# Substitutions in a nanobody designed against MLP-like protein 329

Target, MLP-like protein 329 from Brassicales: MATSGTYVTEVPLKGSADKHYKRWRDENHLFPDAIGHHIQGVTVHDGEWDSHEAIKIWNYTCDGKPEVFKERKEIDDENMVITFRGLEGHVMEQLKVYDLIYQFSQKSPDDIVCKITMIWEKRTDDSPEPSNYMKFLKSVVADMDEHVLKA

Starting nanobody, numbered sequentially rather than by an antibody scheme: QVQLVESGGGVVQAGGSLRLSCAASGSKYRPLASAWYRQAPGNVRRLVAAIYSVGNGTNYEDSVRGRFTISRDNAENTVSLQMNSLKPEDTAIYYCNVGWTSSGGRRFYESWGQGTQVTVSS

A model of the two together, with the target as the first chain:
Amino acid sequence: MATSGTYVTEVPLKGSADKHYKRWRDENHLFPDAIGHHIQGVTVHDGEWDSHEAIKIWNYTCDGKPEVFKERKEIDDENMVITFRGLEGHVMEQLKVYDLIYQFSQKSPDDIVCKITMIWEKRTDDSPEPSNYMKFLKSVVADMDEHVLKA
Amino acid sequence: QVQLVESGGGVVQAGGSLRLSCAASGSKYRPLASAWYRQAPGNVRRLVAAIYSVGNGTNYEDSVRGRFTISRDNAENTVSLQMNSLKPEDTAIYYCNVGWTSSGGRRFYESWGQGTQVTVSS
């Protein structure tokens, strides 16, 4: 049976929503140096680092497996939302829809939250649900927190 | 179909070096990620090192970082693992793995080599 779904989780972070938003909006080139155990590389395939609809390729390791993910970025500055629309990659072998939505909200002067929303649809009934990827994404967001604080 | 042929395994004394090589053959494929895994007796196969076709990223298991170097030769369609300062705990069967796609990147495939034994004696 073909299935689809939406996973939502929140990751508490420290500091400024503006700085975290900028890191995810414009500064993905900093990810390999900051969290290289998760993200080994990010490359702009089309556009610029700060461009709406830029296409980027991510080299990462999830659950001990090296994978590649190609996405198109959408920017919503009004709501502080960055969306990565899945185009290609290991995950797209099992999923025909895999969209990652990151929203940053200031909760108090020193506390923010990143809400991660994953919209997914299986390519076939036999495809596994992508819960391991949500676990990975939570780890990436959490571990980037320390690097944003240092910058 | 992508066929992988590994070479370079063998028996070496602790502190020695070996270079593993993995040659890929087959028509019309685009590699995405290449890796070496290893499996010691009674254990699961685990990632040792990975290298990506786009960008210059690599990934290493903590126990081999600084001692092993993965590299890629795109012209010869090979991936290599230089293993220095070998220890008895590096003894394992080493497997080459390539994640690849055909034209357009629509489907993901994996190919595995047959494995090559590395034995490090004290």

All structures and outcomes below are predictions from a structural model, and none has been verified by measurement.

## Alanine in place of Gly105

Alanine in place of Gly105, in the binder's CDR3, is computed to be unfavorable. The glycine only grazes target Glu88, and the variant cannot be placed reliably on the target, so contacts offer no explanation. The starting design remains the parent sequence.

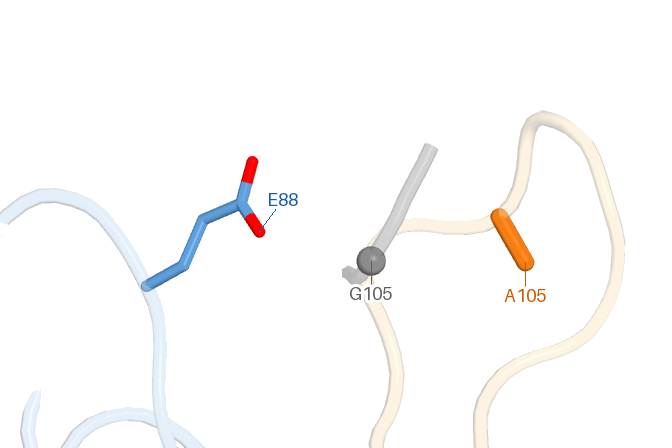
Alanine (orange) in place of Gly105 (gray) near target Glu88 (blue), with the variant overlaid on the parent's pose. In every panel, a dashed line is a polar contact in that particular model; only those that persist from model to model count as bonds in the text.

## Leucine in place of Tyr52, glutamine in place of Thr58

With leucine in place of Tyr52 and glutamine in place of Thr58, both in CDR2, predicted affinity falls. In the parent, Tyr52 lies against target Gln40, Asn59, Pro66 and Val68, and hydrogen-bonds to Gln40 and the backbone of target Tyr60. Thr58 scarcely reaches Gln40. The variant has no well-defined binding mode, and this pairing cannot show which substitution is responsible.

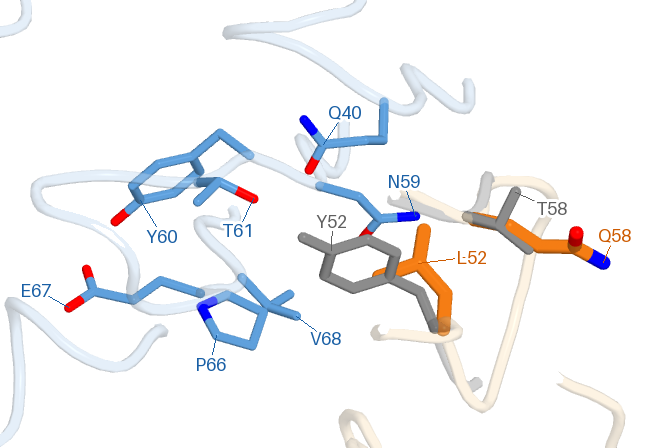
Leucine in place of Tyr52 and glutamine in place of Thr58, overlaid on the parent's pose near target Gln40, Asn59 and Pro66.

## Leucine in place of Tyr52

Leucine in place of Tyr52, on its own, also lowers predicted affinity. Again no dependable complex emerges. Leucine is hydrophobic but has neither a flat ring nor a hydrogen-bonding group, so it probably cannot reproduce tyrosine's broad contact with the target's strands.

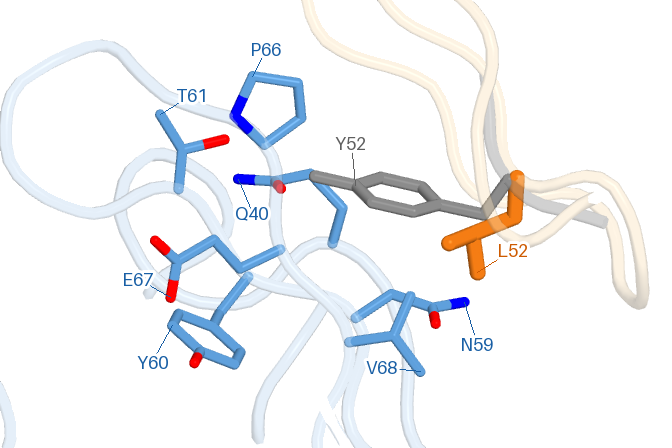
Leucine in place of Tyr52, overlaid on the parent's pose near target Gln40, Asn59, Pro66 and Val68.

## Asparagine in place of Tyr52

The variant with asparagine in place of Tyr52 is predicted to bind more weakly, and its placement is uncertain. Asparagine can form hydrogen bonds but covers little surface. Taken with the leucine result, this suggests that the position needs a large aromatic side chain.

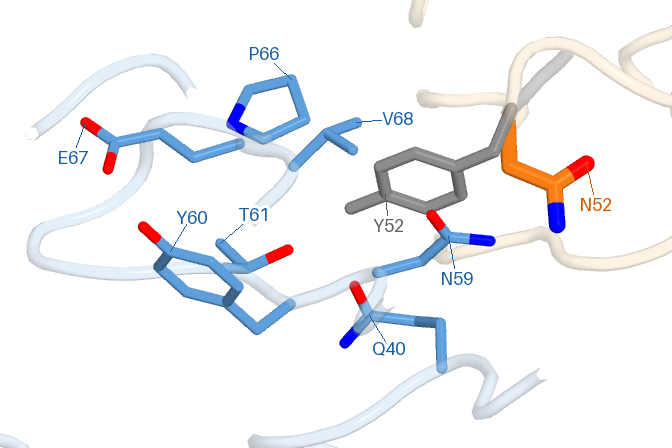
Asparagine in place of Tyr52, overlaid on the parent's pose near target Gln40, Tyr60 and Pro66.

## Proline in place of Ala33

Predicted affinity decreases with proline in place of Ala33 in CDR1. The alanine makes only marginal contact with target Pro66, and the variant settles into no clear orientation. Proline restricts the backbone and removes an amide hydrogen, which may distort the base of the loop.

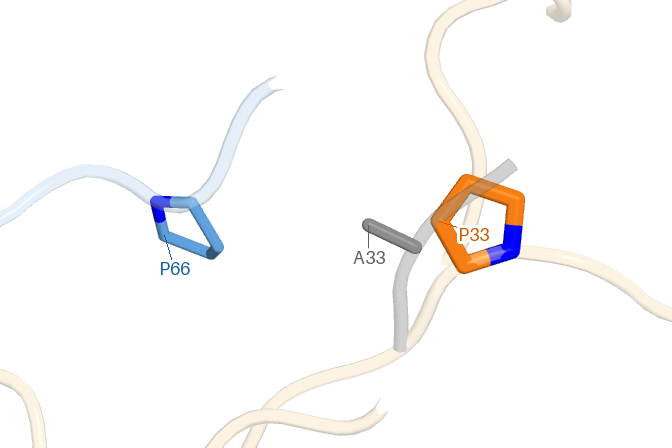
Proline in place of Ala33, overlaid on the parent's pose beside target Pro66.

## Tryptophan in place of Tyr52, tyrosine in place of Gly99

With tryptophan in place of Tyr52 in CDR2 and tyrosine in place of Gly99 in CDR3, predicted affinity rises sharply. This variant becomes the parent sequence.

Trp52 retains the packing against target Gln40, Asn59 and Pro66, and exchanges the old hydrogen bonds for one to the backbone of target Glu67. Gly99 has no lasting contact, whereas Tyr99 rests on target Val68, Gly89 and His90 and hydrogen-bonds to Glu93 and the backbone of Gly89 and His90. Nearby, binder Phe108 moves from target His90 to Glu88, and binder Glu110 loses its salt bridge to target Lys65.

Both new side chains combine a broad ring with a polar group, which plausibly suits a surface with accessible backbone atoms. Their individual contributions cannot be separated.

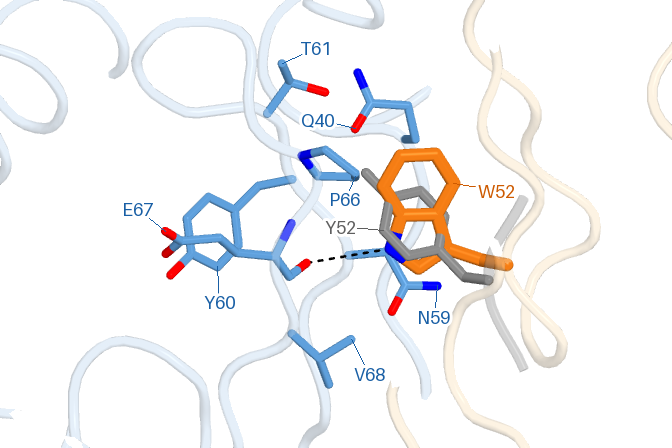
Tryptophan in place of Tyr52, with target Gln40, Asn59, Pro66 and Glu67.

## Threonine in place of Gly57

Threonine in place of Gly57, in CDR2, is computed to be strongly favorable and is carried forward. Where glycine only brushes target Gln40, threonine packs against it and hydrogen-bonds to target Asn59. The salt bridge from binder Glu110 to target Lys65 returns, although binder Tyr99 and Phe108 give up some contacts. A likely source of the gain is that a small side chain fills the space beside Gln40.

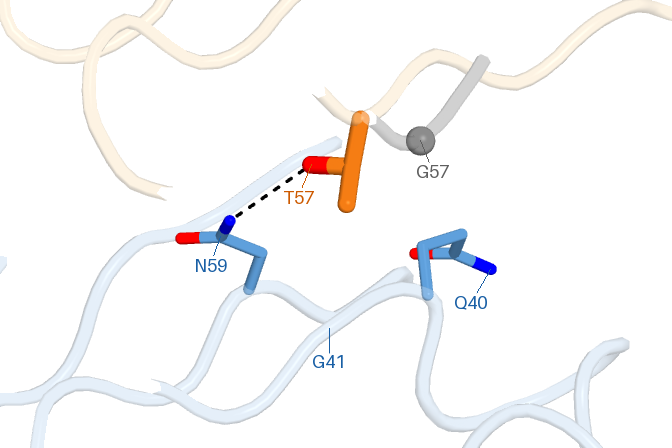
Threonine in place of Gly57, with target Gln40, Gly41 and Asn59.

## Leucine in place of Phe108

Leucine in place of Phe108, in CDR3, decreases predicted affinity. The phenyl ring lies against target Glu88 and Glu93, while leucine contacts Gly89 and Glu93 and bonds to the latter through its backbone. Binder Tyr99 meanwhile loses its packing on target Gly89 and its hydrogen bonds to the backbone of Gly89 and His90. The cost may therefore come from disturbing this neighbor.

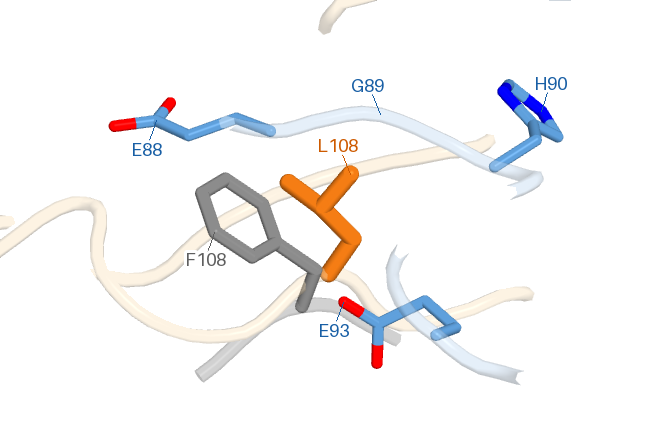
Leucine in place of Phe108, with target Glu88, Gly89, His90 and Glu93.

## Glutamine in place of Gly55

With glutamine in place of Gly55 in CDR2, predicted affinity falls steeply. Glycine hardly meets target Thr43, whereas glutamine packs against it and hydrogen-bonds to the backbone of target Val42. Despite this and other added contacts, the hydrogen bonds to target Asn59 from binder Thr57 and the Val54 backbone disappear. Glycine may permit a loop shape that a residue with a side chain adopts poorly.

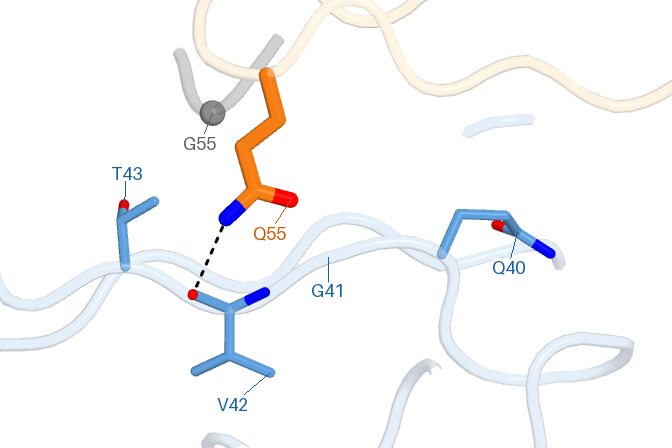
Glutamine in place of Gly55, with target Gln40, Val42 and Thr43.

## Serine in place of Tyr99, methionine in place of Glu110

Serine in place of Tyr99 together with methionine in place of Glu110, both in CDR3, is computed to be highly unfavorable. No reliable arrangement of the complex is found. Serine is presumably too short to replace tyrosine's contacts with target Gly89, His90 and Glu93, and uncharged methionine cannot form the salt bridge with target Lys65. Either loss, or both, could account for the result.

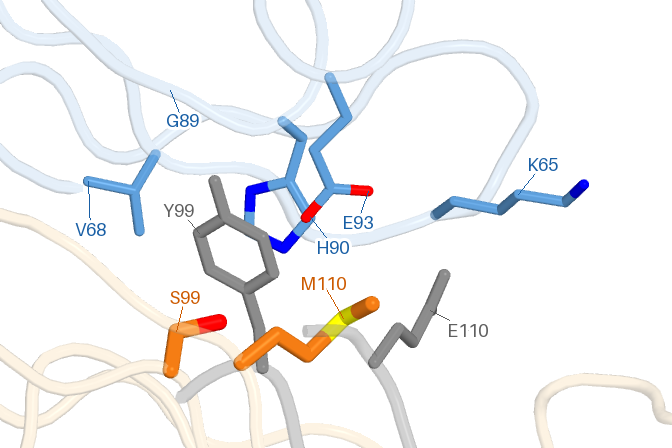
Serine in place of Tyr99 and methionine in place of Glu110, with target Lys65, Gly89, His90 and Glu93.

## Asparagine in place of Gly55

The variant with asparagine in place of Gly55 is predicted to bind much more weakly. Asparagine adds a hydrogen bond to the backbone of target Gln40, but binder Val54 and Thr57 again lose theirs to target Asn59, and binder Trp52 loses its bond to the target's Glu67 backbone. Two different amides thus gain a local contact while unsettling CDR2, which supports a conformational role for glycine.

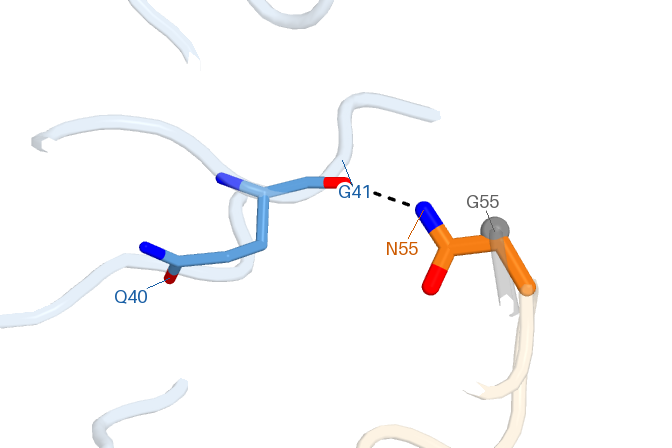
Asparagine in place of Gly55 near target Gln40 and Gly41, with the parent overlaid on the variant's pose.

## Phenylalanine in place of Leu32, asparagine in place of Thr58

Predicted affinity decreases greatly with phenylalanine in place of Leu32 in CDR1 and asparagine in place of Thr58 in CDR2. Phe32 packs against target Val68, which leucine only skims in this parent, and position 58 stays at the fringe of target Gln40. Binder Tyr99 loses its packing on target Glu93, while binder Phe108 gains contact with target Gly89. These modest shifts do not explain so large an effect.

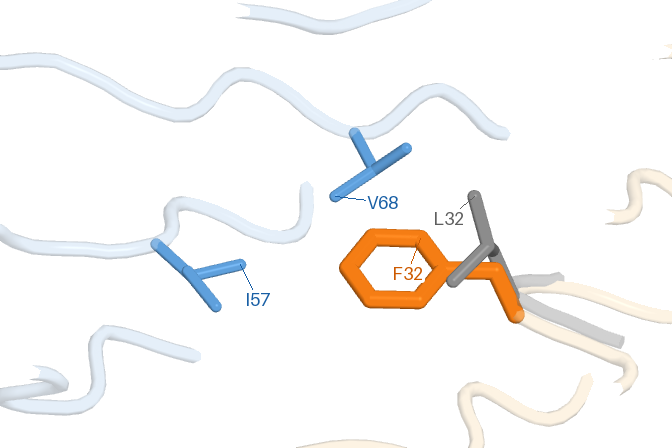
Phenylalanine in place of Leu32, with target Ile57 and Val68.

## Valine in place of Ala33

Valine in place of Ala33 increases predicted affinity and joins the parent sequence. Alanine has only a glancing contact with target Val68, whereas valine sits against both Pro66 and Val68. Binder Leu32 and Tyr99 also regain their packing on Val68. The branched side chain appears to fit this nonpolar patch without the backbone constraints of proline.

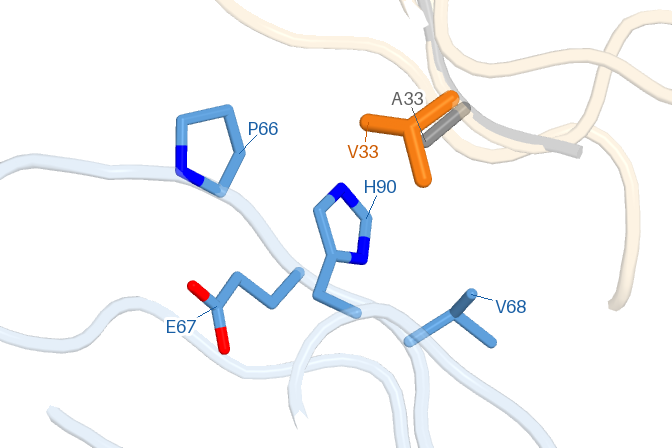
Valine in place of Ala33, with target Pro66, Glu67, Val68 and His90.

## Tyrosine in place of Leu32, leucine in place of Glu110

Combining tyrosine in place of Leu32 with leucine in place of Glu110 is computed to be unfavorable. Tyr32 keeps little of leucine's contact with target Val68. Leu110 forfeits the salt bridge to target Lys65 and merely grazes target His90. Each substitution gives up an interaction, so neither can be singled out.

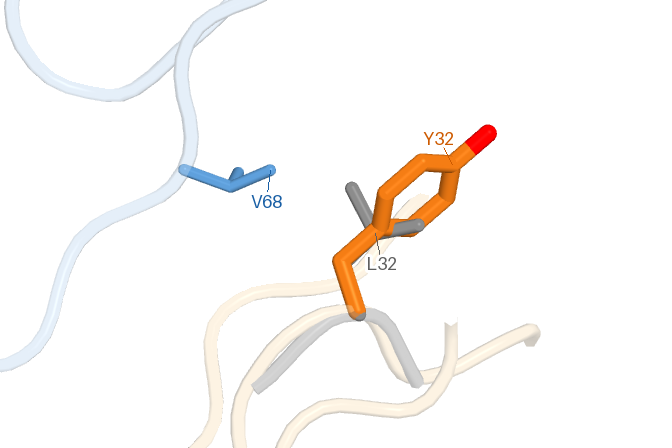
Tyrosine in place of Leu32, beside target Val68.

## Isoleucine in place of Phe108

Isoleucine in place of Phe108 leaves predicted affinity essentially unchanged, and the parent keeps phenylalanine. Isoleucine trades target Glu88 for Gly89 and His90, stays against Glu93 and adds a backbone hydrogen bond to it. Binder Arg106 takes up contact with Glu88, while binder Leu32, Val33 and Tyr99 lose theirs with target Val68. Unlike leucine in the earlier parent, isoleucine preserves the Tyr99 hydrogen bonds, which may be why it is tolerated.

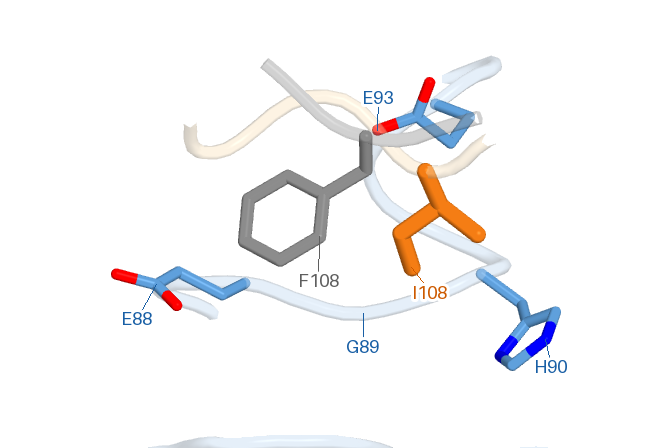
Isoleucine in place of Phe108, with target Glu88, Gly89, His90 and Glu93.

## Phenylalanine in place of binder Asn59

Phenylalanine in place of Asn59, in the binder's CDR2, is computed to be neutral and is not retained. Both side chains lie against target Gln40. The hydrogen bond to target Thr61 gives way to packing by the new ring and by binder Trp52, apparently a roughly even exchange.

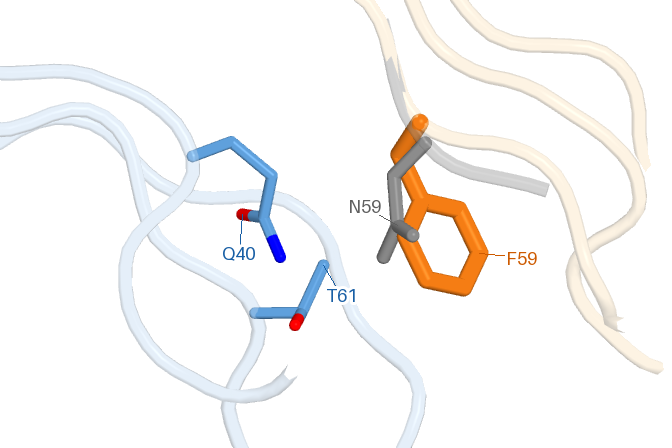
Phenylalanine in place of binder Asn59, with target Gln40 and Thr61.

## Histidine in place of Thr57

With histidine in place of Thr57, predicted affinity falls sharply. Histidine still contacts target Gln40 but lacks the hydrogen bond to target Asn59. Farther away, binder framework residue Leu47 parts from target Gly64, and binder Glu110 from target Lys65. These distant losses suggest that the bulky ring shifts the way the nanobody sits.

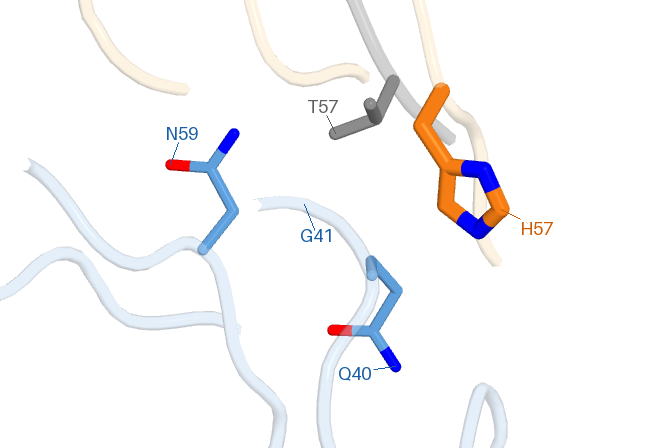
Histidine in place of Thr57, with target Gln40, Gly41 and Asn59.

## Alanine in place of Thr57

The variant with alanine in place of Thr57 is predicted to bind about as tightly as the parent, which keeps threonine. Alanine maintains the packing against target Gln40 without bonding to target Asn59. That hydrogen bond therefore seems dispensable. Size better explains the series, with glycine too small, histidine too large, and alanine and threonine both fitting.

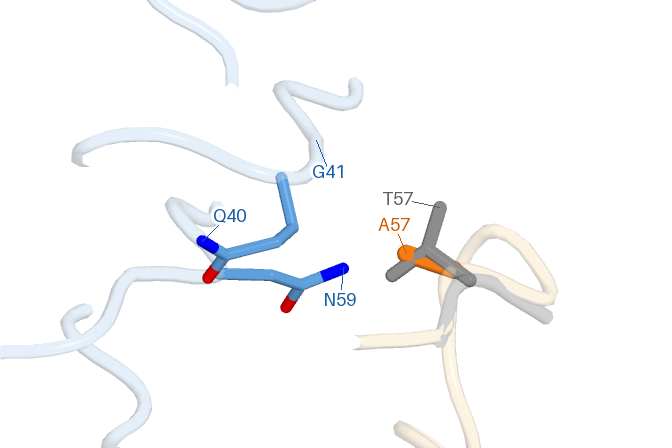
Alanine in place of Thr57, with target Gln40, Gly41 and Asn59.

## The resulting design

The best design carries valine in place of Ala33, tryptophan in place of Tyr52, threonine in place of Gly57 and tyrosine in place of Gly99. It is predicted to bind much more tightly than the starting nanobody, with a confidently modelled interface.

Final sequence: QVQLVESGGGVVQAGGSLRLSCAASGSKYRPLVSAWYRQAPGNVRRLVAAIWSVGNTTNYEDSVRGRFTISRDNAENTVSLQMNSLKPEDTAIYYCNVYWTSSGGRRFYESWGQGTQVTVSS

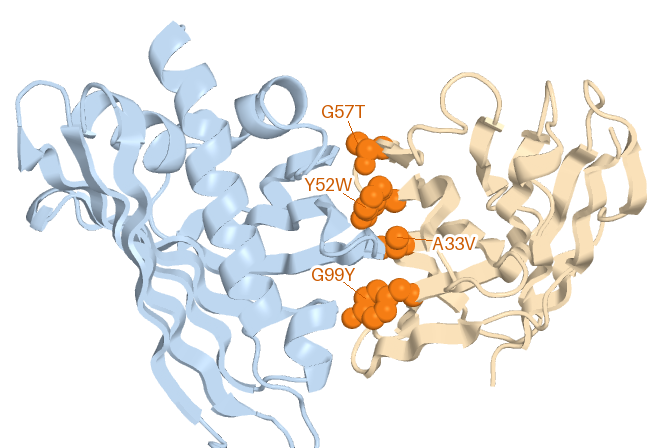
The whole final complex, with the target pale blue, the binder pale orange and the side chains that differ from the start as orange spheres.

## What the target asks of a binder

The predictions favor two aromatic anchors that can also form hydrogen bonds, though their benefit is seen only as a pair. Binder Trp52 covers the target's strands around Gln40, Asn59 and Pro66, and binder Tyr99 engages target Gly89, His90 and Glu93. Compact side chains support them: valine at 33 against target Pro66 and Val68, and threonine or alanine at 57 against target Gln40.

Binder position 59 accepts asparagine or phenylalanine, and 108 accepts phenylalanine or isoleucine. Keeping Leu32, and Glu110 opposite target Lys65, is prudent, although the evidence comes only from double substitutions.

The predictions disfavor leucine or asparagine at 52, proline at 33, histidine at 57, alanine at 105 and leucine at 108. Gly55 is best left alone, since the contacts that amide side chains add there come at the expense of existing CDR2 hydrogen bonds.